Student: The target is the bacterial co-chaperonin GroES: MSLRPLHDRVLVKRSDNETRTQSGIVIPDSAAEKPDQGEVIAVGPGRRNEAGERIAPDLRAGDRVLFGKYAGQAVKVNGDELLVLREEDILAVVER

The starting antibody Fv is: VH: QVQLQESGPGLVKPSQTLSLTCSFSGFSLSNLSYRIGWIRQPSGKGLEWLAYIARVVPPNYNPSLKSRLTISKDTSKNQVSLKITSVTAADTAVYFCARARHYLFDYWGQGTLVTVSS VL: DIQMTQSTSSLSASVGDRVTITCRASQRIRGYLAWYQQKPGKAVKLLIYYASSLQSGVPSRFSGSGSGTDYTLTISSLQQEDFATYFCQQGLSPHSTFGQGTKLEIK

Structure prediction before any mutation:
Amino acid sequence: MSLRPLHDRVLVKRSDNETRTQSGIVIPDSAAEKPDQGEVIAVGPGRRNEAGERIAPDLRAGDRVLFGKYAGQAVKVNGDELLVLREEDILAVVER
Amino acid sequence: QVQLQESGPGLVKPSQTLSLTCSFSGFSLSNLSYRIGWIRQPSGKGLEWLAYIARVVPPNYNPSLKSRLTISKDTSKNQVSLKITSVTAADTAVYFCARARHYLFDYWGQGTLVTVSS
Amino acid sequence: DIQMTQSTSSLSASVGDRVTITCRASQRIRGYLAWYQQKPGKAVKLLIYYASSLQSGVPSRFSGSGSGTDYTLTISSLQQEDFATYFCQQGLSPHSTFGQGTKLEIK
């Protein structure tokens, strides 16, 4: 099974937070407020504007992104759990 | 060590199907960030991307070659195959396979020459 | 498609020279740009990715810079083994495109 994101949708693989095991990962009472991170796997072609032109999302495969903890929809593809987000659900690109 | 090696027929007659195989080691397409791409270079000319294949998204094809291309994979063998149908002299080139991370090619094979001639 | 243009097709230089090779994209590519080195009979070698990041194992005399549509590869002190053809490539979209190449020749 393969997924091709439509419009401004973005496929993201959620990052494993265990790679950051320092004290900043676990804050018991405020953990729900911390945004999630992930890597962009694929980006849709963009929504059309009022003139009918496609406006490509300002995202690229390989971008590391921050997004709200409850944003998007989870989907499994060949045993991998991916997240389908809209561009507007993505808060920021983490600069390298 | 990341390695890729192309295998092809060397000589193909016009109108036939060109079949290429990329065998790779030192990584797996199970990594969602990786793609295998095919790139070709006619003698004395520039590089032309042909196709990408990945684990969870459909293949991408160069639109200028549209329906003539088919890319497939065998993940258990770490192999990727490319077929080009209805070849002409314009398809004579060195064919490379390469690993892509974020659509940038970090490791390339040595290339294999394919000549289309009667 | 995003067209990549290397306006100089060949460039003559001497060992020890500082060399700059330019590449222009037909639209902004957000630094999703690589530089490659190609020598006859050898596999193509990645030098620079993300416009300015040096690939592991590449000598530090190679550097990349640029943003938006204009990008450069710099060799700070040219060595004998650096005479080759250099290509830029955009990775912004799945439809990857390459510059035409700049052949660096001994003067």

How does it sit?

Tutor: The structures are model-generated and their binding effects computed, not measured. Numbering runs sequentially along each chain. VH Val56 pairs its backbone with target Leu3 and rests against target Val77 and Leu82. VH His102 and Tyr103 cover target Ala61, while VL Arg30, Tyr32 and Leu92 gather around target Asp58, Arg60 and Asp63.

Student: VL Tyr50 lies against target Arg96. Is the Y50R variant going to bind worse?

Tutor: No, about equally in the prediction, so the start remains the current lead. The arginine forms a salt bridge with target Asp63 but sits near target Arg60, so attraction and repulsion may cancel.

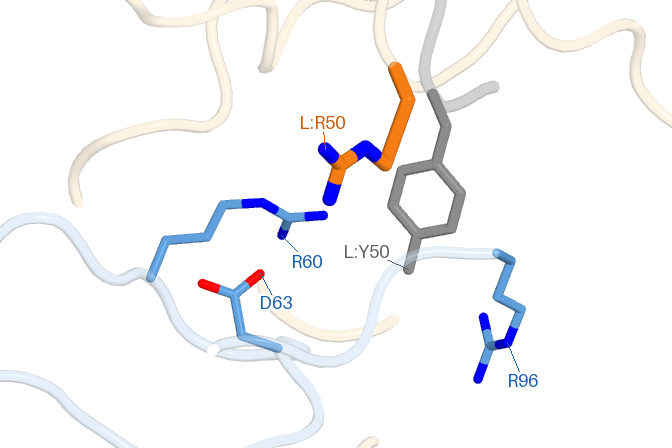
VL Y50R beside target Arg60, Asp63 and Arg96, with the old side chain gray, the new orange and the target blue. The close-ups each come from a single predicted structure, whose polar contacts are dashed; the discussion ignores those that don't recur across predictions.

Student: VH Arg35 hydrogen-bonds to the backbone of target Ile41, and VH Tyr103 touches target Ala61. Imagine a version with R35K and Y103S. How would its affinity compare?

Tutor: Predicted affinity is far lower, and no reliable pose emerges. Shorter reach or lost aromatic surface could be responsible.

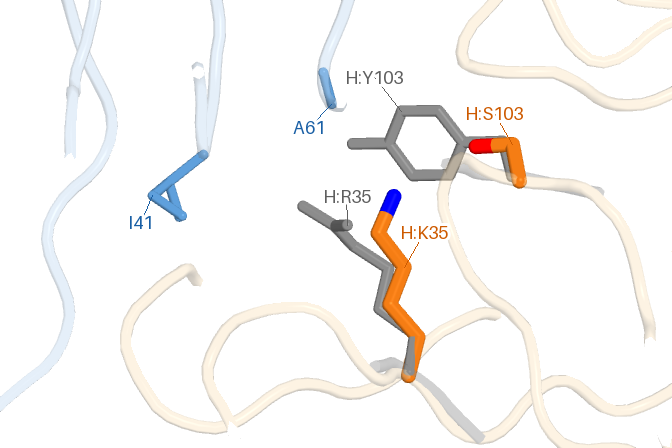
VH R35K and Y103S with target Ile41 and Ala61.

Student: VH Ser33 hydrogen-bonds to target Glu39, and VH Val56 meets target Leu3, Val77 and Leu82. Explain briefly how S33G with V56F changes binding.

Tutor: It sharply erodes predicted binding, leaving the placement uncertain. Phenylalanine may be too bulky there, though the serine's bond goes too.

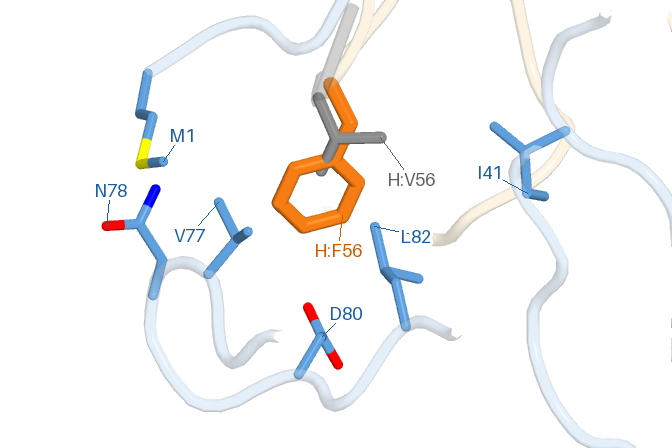
VH V56F among target Ile41, Val77 and Leu82.

Student: VH His102 rests on target Ala61 and Gly62. Is the binder improved by H102F?

Tutor: It appears so in the model, and this becomes the current lead. Phenylalanine keeps both contacts and adds target Glu39 and Ile41, while VH Leu32 also reaches that isoleucine. A nonpolar ring probably suits this largely nonpolar patch better.

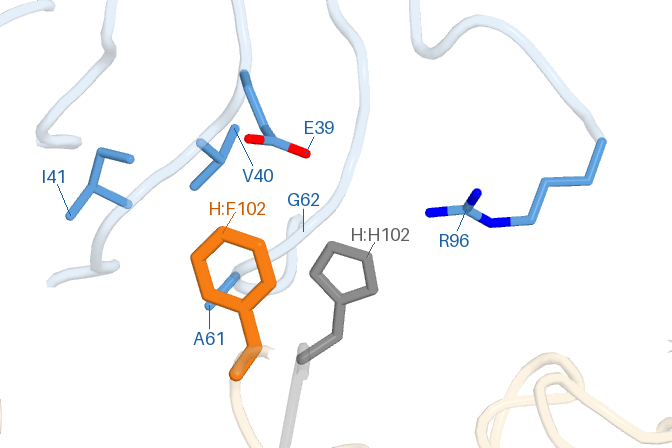
VH H102F with target Glu39, Ile41, Ala61 and Gly62.

Student: VH Arg55 bonds with target Asn78 and Asp80, and VL Leu92 touches target Arg60. Is the variant with VH R55S and VL L92W worse than the current lead?

Tutor: No, they are predicted to be comparable, and the lead stays. Serine retains only a backbone hydrogen bond to target Asn78, while tryptophan adds one to target Arg60. That gain may offset the lost salt bridge, or neither may matter much.

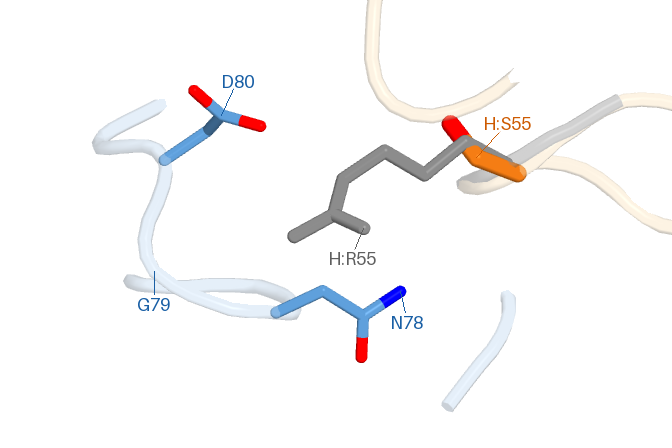
VH R55S beside target Asn78, Gly79 and Asp80.

Student: VH Ser33 bonds with target Glu39, and VH Arg55 with target Asn78 and Asp80. Is S33G with R55L going to bind worse?

Tutor: No, modelled binding is about equal, and neither is kept. The bonds to target Glu39 and Asp80 disappear, while the backbone of VL Gly91 gains one to target Arg60. Both old side chains seem dispensable, which points toward V56F as the earlier problem.

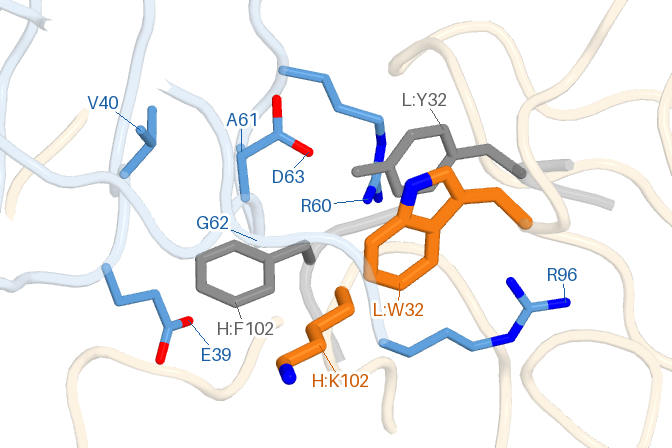
VH F102K and VL Y32W with target Glu39, Arg60, Ala61 and Asp63.

Student: Between those two steps comes another. VH Phe102 covers the patch around target Ile41, and VL Tyr32 touches target Arg60 and bonds to Asp63. How would affinity compare with VH F102K and VL Y32W?

Tutor: It is predicted to be far lower, with no dependable pose. Lysine may put charge on a nonpolar surface, and tryptophan lacks tyrosine's hydroxyl. Either could be costly.

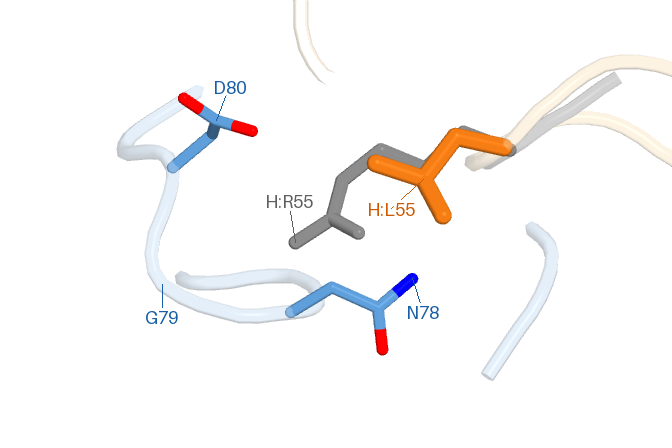
VH R55L beside target Asn78, Gly79 and Asp80.

Student: VH Val56 sits against target Val77 and Leu82, and VL Leu92 against target Arg60. How do VH V56L and VL L92Y change binding?

Tutor: They leave predicted binding as is, so the lead stands. Leucine keeps the backbone pairing but loses target Leu82, and a few other VH contacts slip. Tyrosine adds a hydrogen bond to target Arg60, possibly compensating.

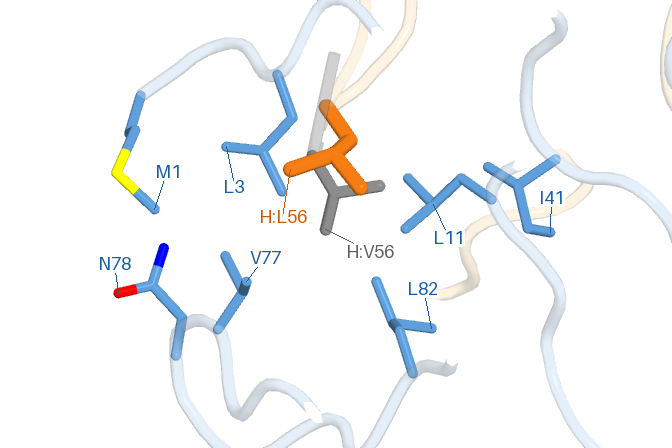
VH V56L among target Leu3, Val77 and Leu82.

Student: VH Val56 has those same neighbours, and VL Arg30 forms a salt bridge with target Asp63. Is the binder improved by VH V56I with VL R30Y?

Tutor: It appears not; computed binding worsens. Isoleucine keeps valine's contacts and adds target Ile41, while tyrosine trades the salt bridge for contact with target Arg60. The lost charge pair is a plausible cause, but it is not isolated.

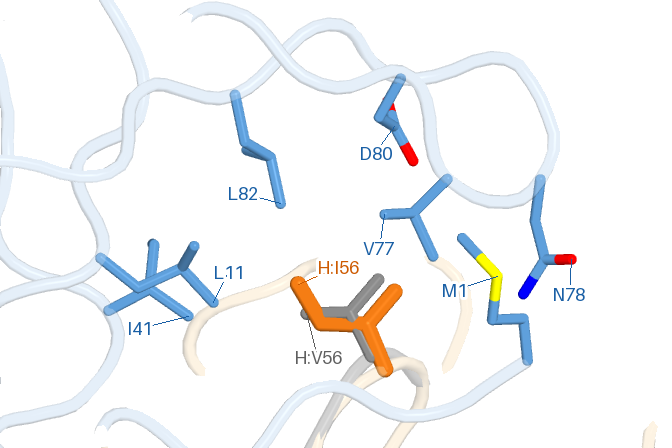
VH V56I among target Ile41, Val77 and Leu82.

Student: VH Arg35 bonds to the backbone of target Ile41, and VL Arg30 pairs with target Asp63. Is VH R35L with VL R30Y worse than the current lead?

Tutor: Yes, far worse by prediction, and the complex has no clear arrangement. Removing a polar anchor from each chain may be too much.

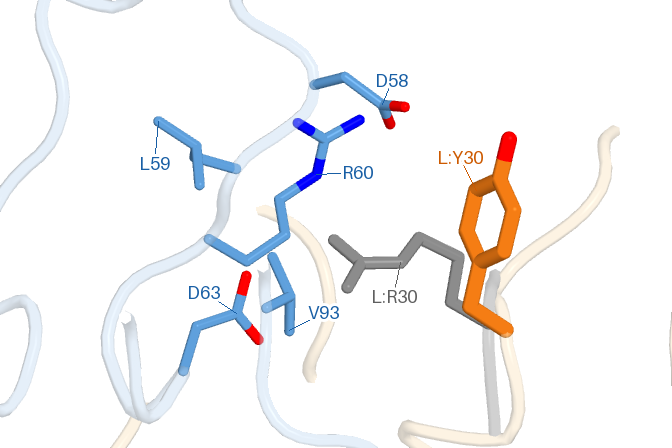
VL R30Y, laid onto the earlier design's pose, near target Asp58, Arg60 and Asp63.

Student: Is VH R35F alone, replacing the arginine that bonds to target Ile41, going to bind worse?

Tutor: Yes, it is expected to. Phenylalanine finds no lasting contact, and VH Leu32 also loses target Ile41. The ring cannot donate arginine's hydrogen bond, which probably helps seat this lead.

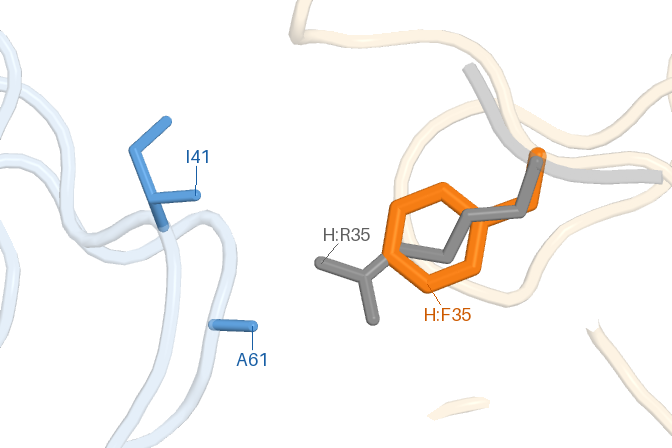
VH R35F with target Ile41 and Ala61.

Student: VH Val57 only grazes target Ser2, Leu3, Leu11 and Ala42, while VH Phe102 covers target Ile41 and Ala61. Imagine V57I with F102L. How would affinity compare?

Tutor: Modelled affinity is much lower, without a trustworthy pose. Leucine may not replace the ring's broad face, although the isoleucine could contribute.

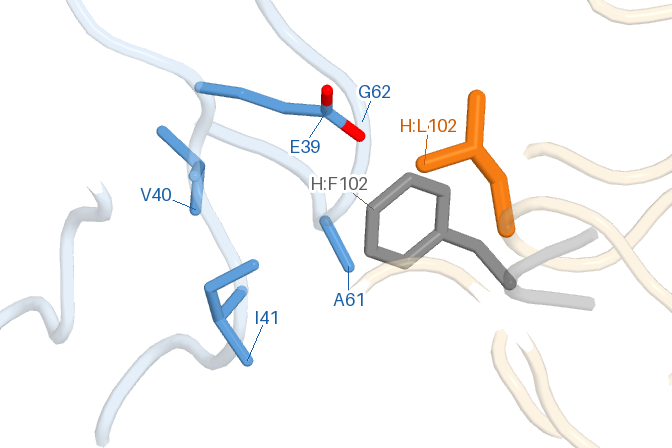
VH F102L with target Glu39, Ile41, Ala61 and Gly62.

Student: VL Gly91 has no stable contact, and VL Leu92 touches target Arg60. Do G91N and L92Y change binding?

Tutor: They boost predicted binding, and both enter the current lead. Asparagine hydrogen-bonds to target Arg60 through backbone and side chain, while tyrosine lies against it. The new bonds probably help, though neither mutation appears alone.

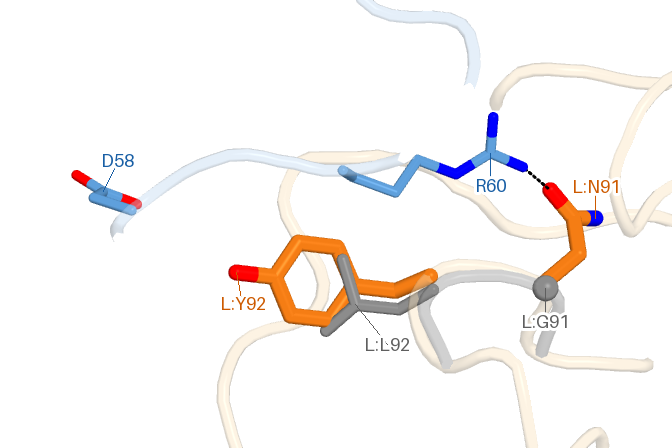
VL G91N and L92Y beside target Asp58 and Arg60.

Student: VH Val57 skims target Leu3, Leu11, Ile41 and Ala42, and VL Asn91 bonds to target Arg60. Is the binder improved by VH V57W with VL N91D?

Tutor: It appears so in the prediction, and both carry forward. Tryptophan settles against all four nonpolar residues, and aspartate forms a salt bridge with target Arg60 while keeping the backbone bond. VH Leu32 gains target Val77 and Leu82, but VH Ser33 and Arg35 lose their hydrogen bonds. Fuller packing and charge pairing together seem to outweigh those losses.

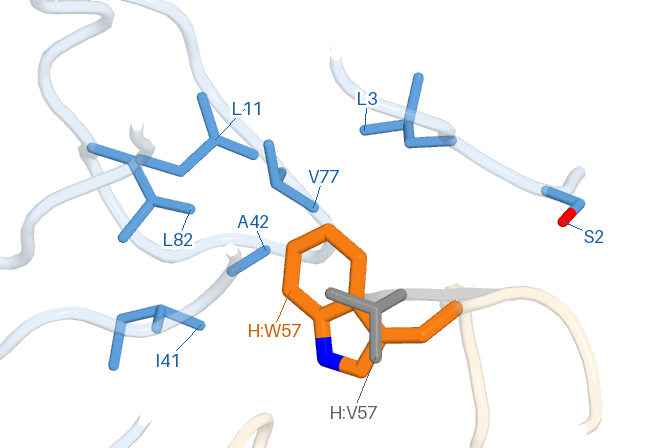
VH V57W among target Leu3, Leu11, Ile41 and Ala42.

Student: VH Arg55 now bonds to target Asn78, and VH Tyr103 covers target Arg60 and Ala61. Is R55N with Y103V worse than the current lead?

Tutor: Yes, predicted binding is far worse, with no convincing pose. Earlier steps tolerate replacing VH Arg55, so the missing tyrosine is the likelier cause.

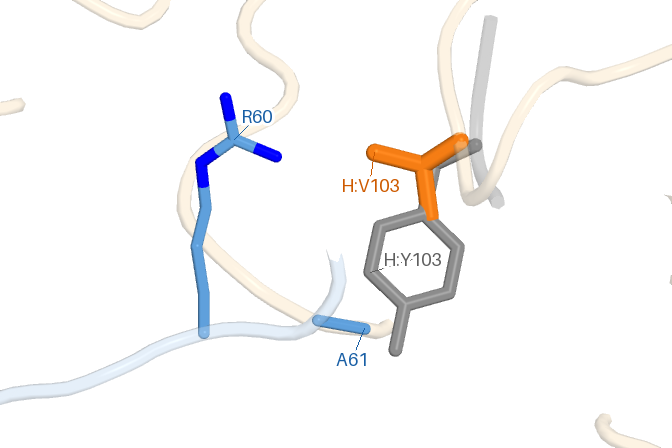
VH Y103V with target Arg60 and Ala61.

Student: VL Tyr50 still rests on target Arg96. Is Y50D going to bind worse?

Tutor: Yes, worse in the model. Aspartate keeps that contact and adds a salt bridge, and VL Tyr32 also reaches target Arg96, so the contacts do not explain the decline.

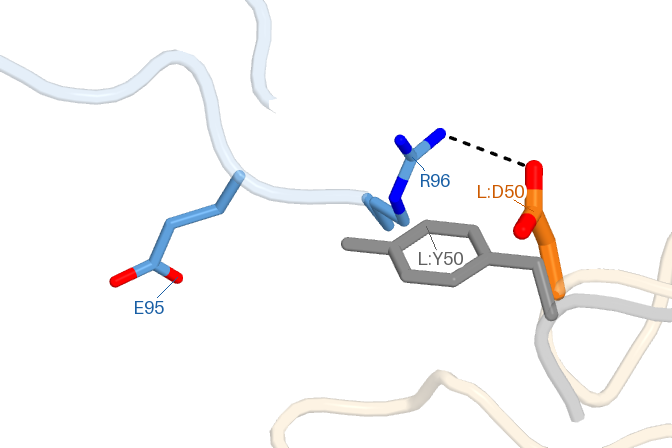
VL Y50D beside target Glu95 and Arg96.

Student: VH Tyr103 covers target Arg60 and Ala61, and VL Tyr32 meets target Arg60 and Asp63. Imagine VH Y103W with VL Y32R. How would affinity compare?

Tutor: Computed affinity is far lower. The new arginine bonds to target Asp63 and the Ala61 backbone, but tryptophan makes little contact, and VL Asp91 loses both bonds to target Arg60. Disrupting that cluster probably costs more than the new bonds return.

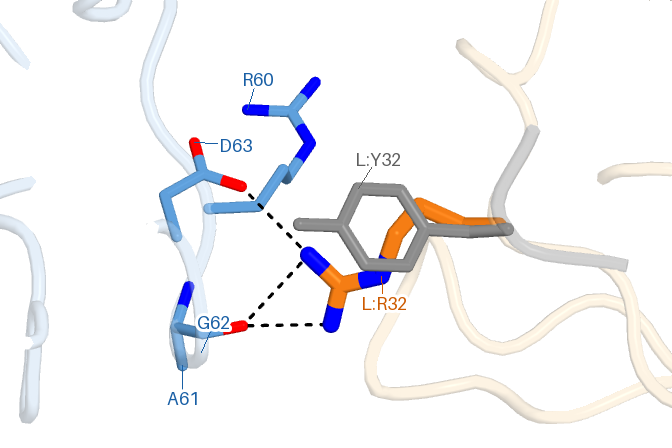
VL Y32R with target Arg60, Ala61 and Asp63.

Student: How does VL Y32Q alone change binding, given that the tyrosine lies on target Arg60 and hydrogen-bonds to Asp63?

Tutor: It severely erodes predicted binding, and no pose is well supported. Glutamine can still form hydrogen bonds, so the ring's shape and reach probably matter.

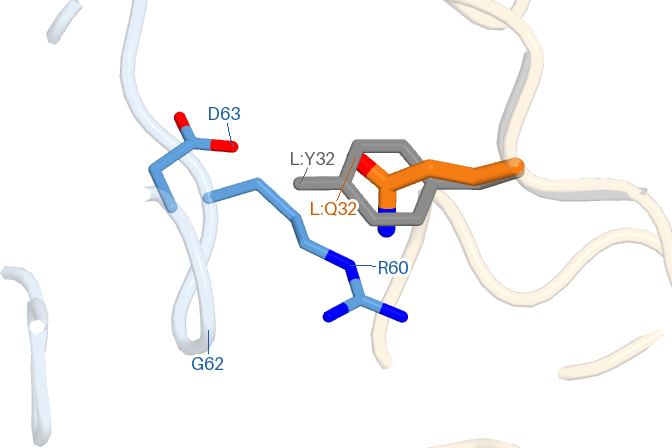
VL Y32Q, laid onto the earlier design's pose, near target Arg60, Gly62 and Asp63.

Student: Which design is best overall?

Tutor: The one carrying VH V57W and H102F with VL G91D and L92Y. It is predicted to bind far better than the start, with moderate confidence in its interface: VH: QVQLQESGPGLVKPSQTLSLTCSFSGFSLSNLSYRIGWIRQPSGKGLEWLAYIARVWPPNYNPSLKSRLTISKDTSKNQVSLKITSVTAADTAVYFCARARFYLFDYWGQGTLVTVSS VL: DIQMTQSTSSLSASVGDRVTITCRASQRIRGYLAWYQQKPGKAVKLLIYYASSLQSGVPSRFSGSGSGTDYTLTISSLQQEDFATYFCQQDYSPHSTFGQGTKLEIK

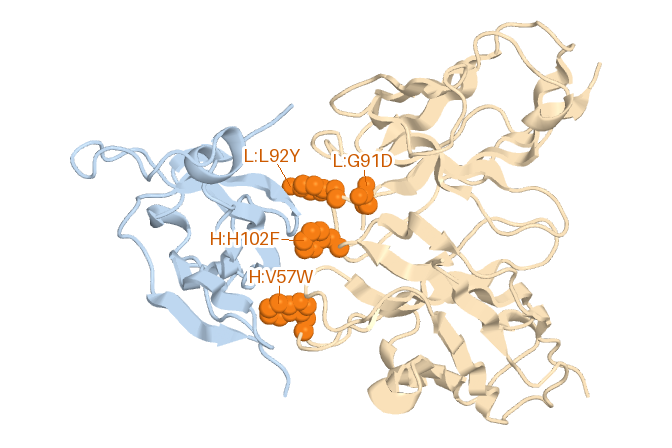
The whole final complex, with the target pale blue, the binder pale orange and side chains that differ from the start as orange spheres.

Student: What does this target want from a binder?

Tutor: The predictions favor aromatic cover for its nonpolar patches: VH Trp57 over target Leu3, Leu11, Ile41 and Ala42, and VH Phe102 over target Ile41, Ala61 and Gly62. They favor surrounding target Arg60 with an acid, VL Asp91, and tyrosines at VL 32, VL 92 and VH 103. VL Arg30 supplies a positive partner for target Asp63, and a modest aliphatic residue at VH 56 suits the backbone pairing with target Leu3.

They disfavor glutamine at VL 32, aspartate at VL 50 and phenylalanine at VH 35. Paired mutations also caution against a bulky ring at VH 56 and against replacing VH Phe102 or Tyr103. Trading an interface tyrosine for a new salt bridge brings no predicted gain in any of these steps.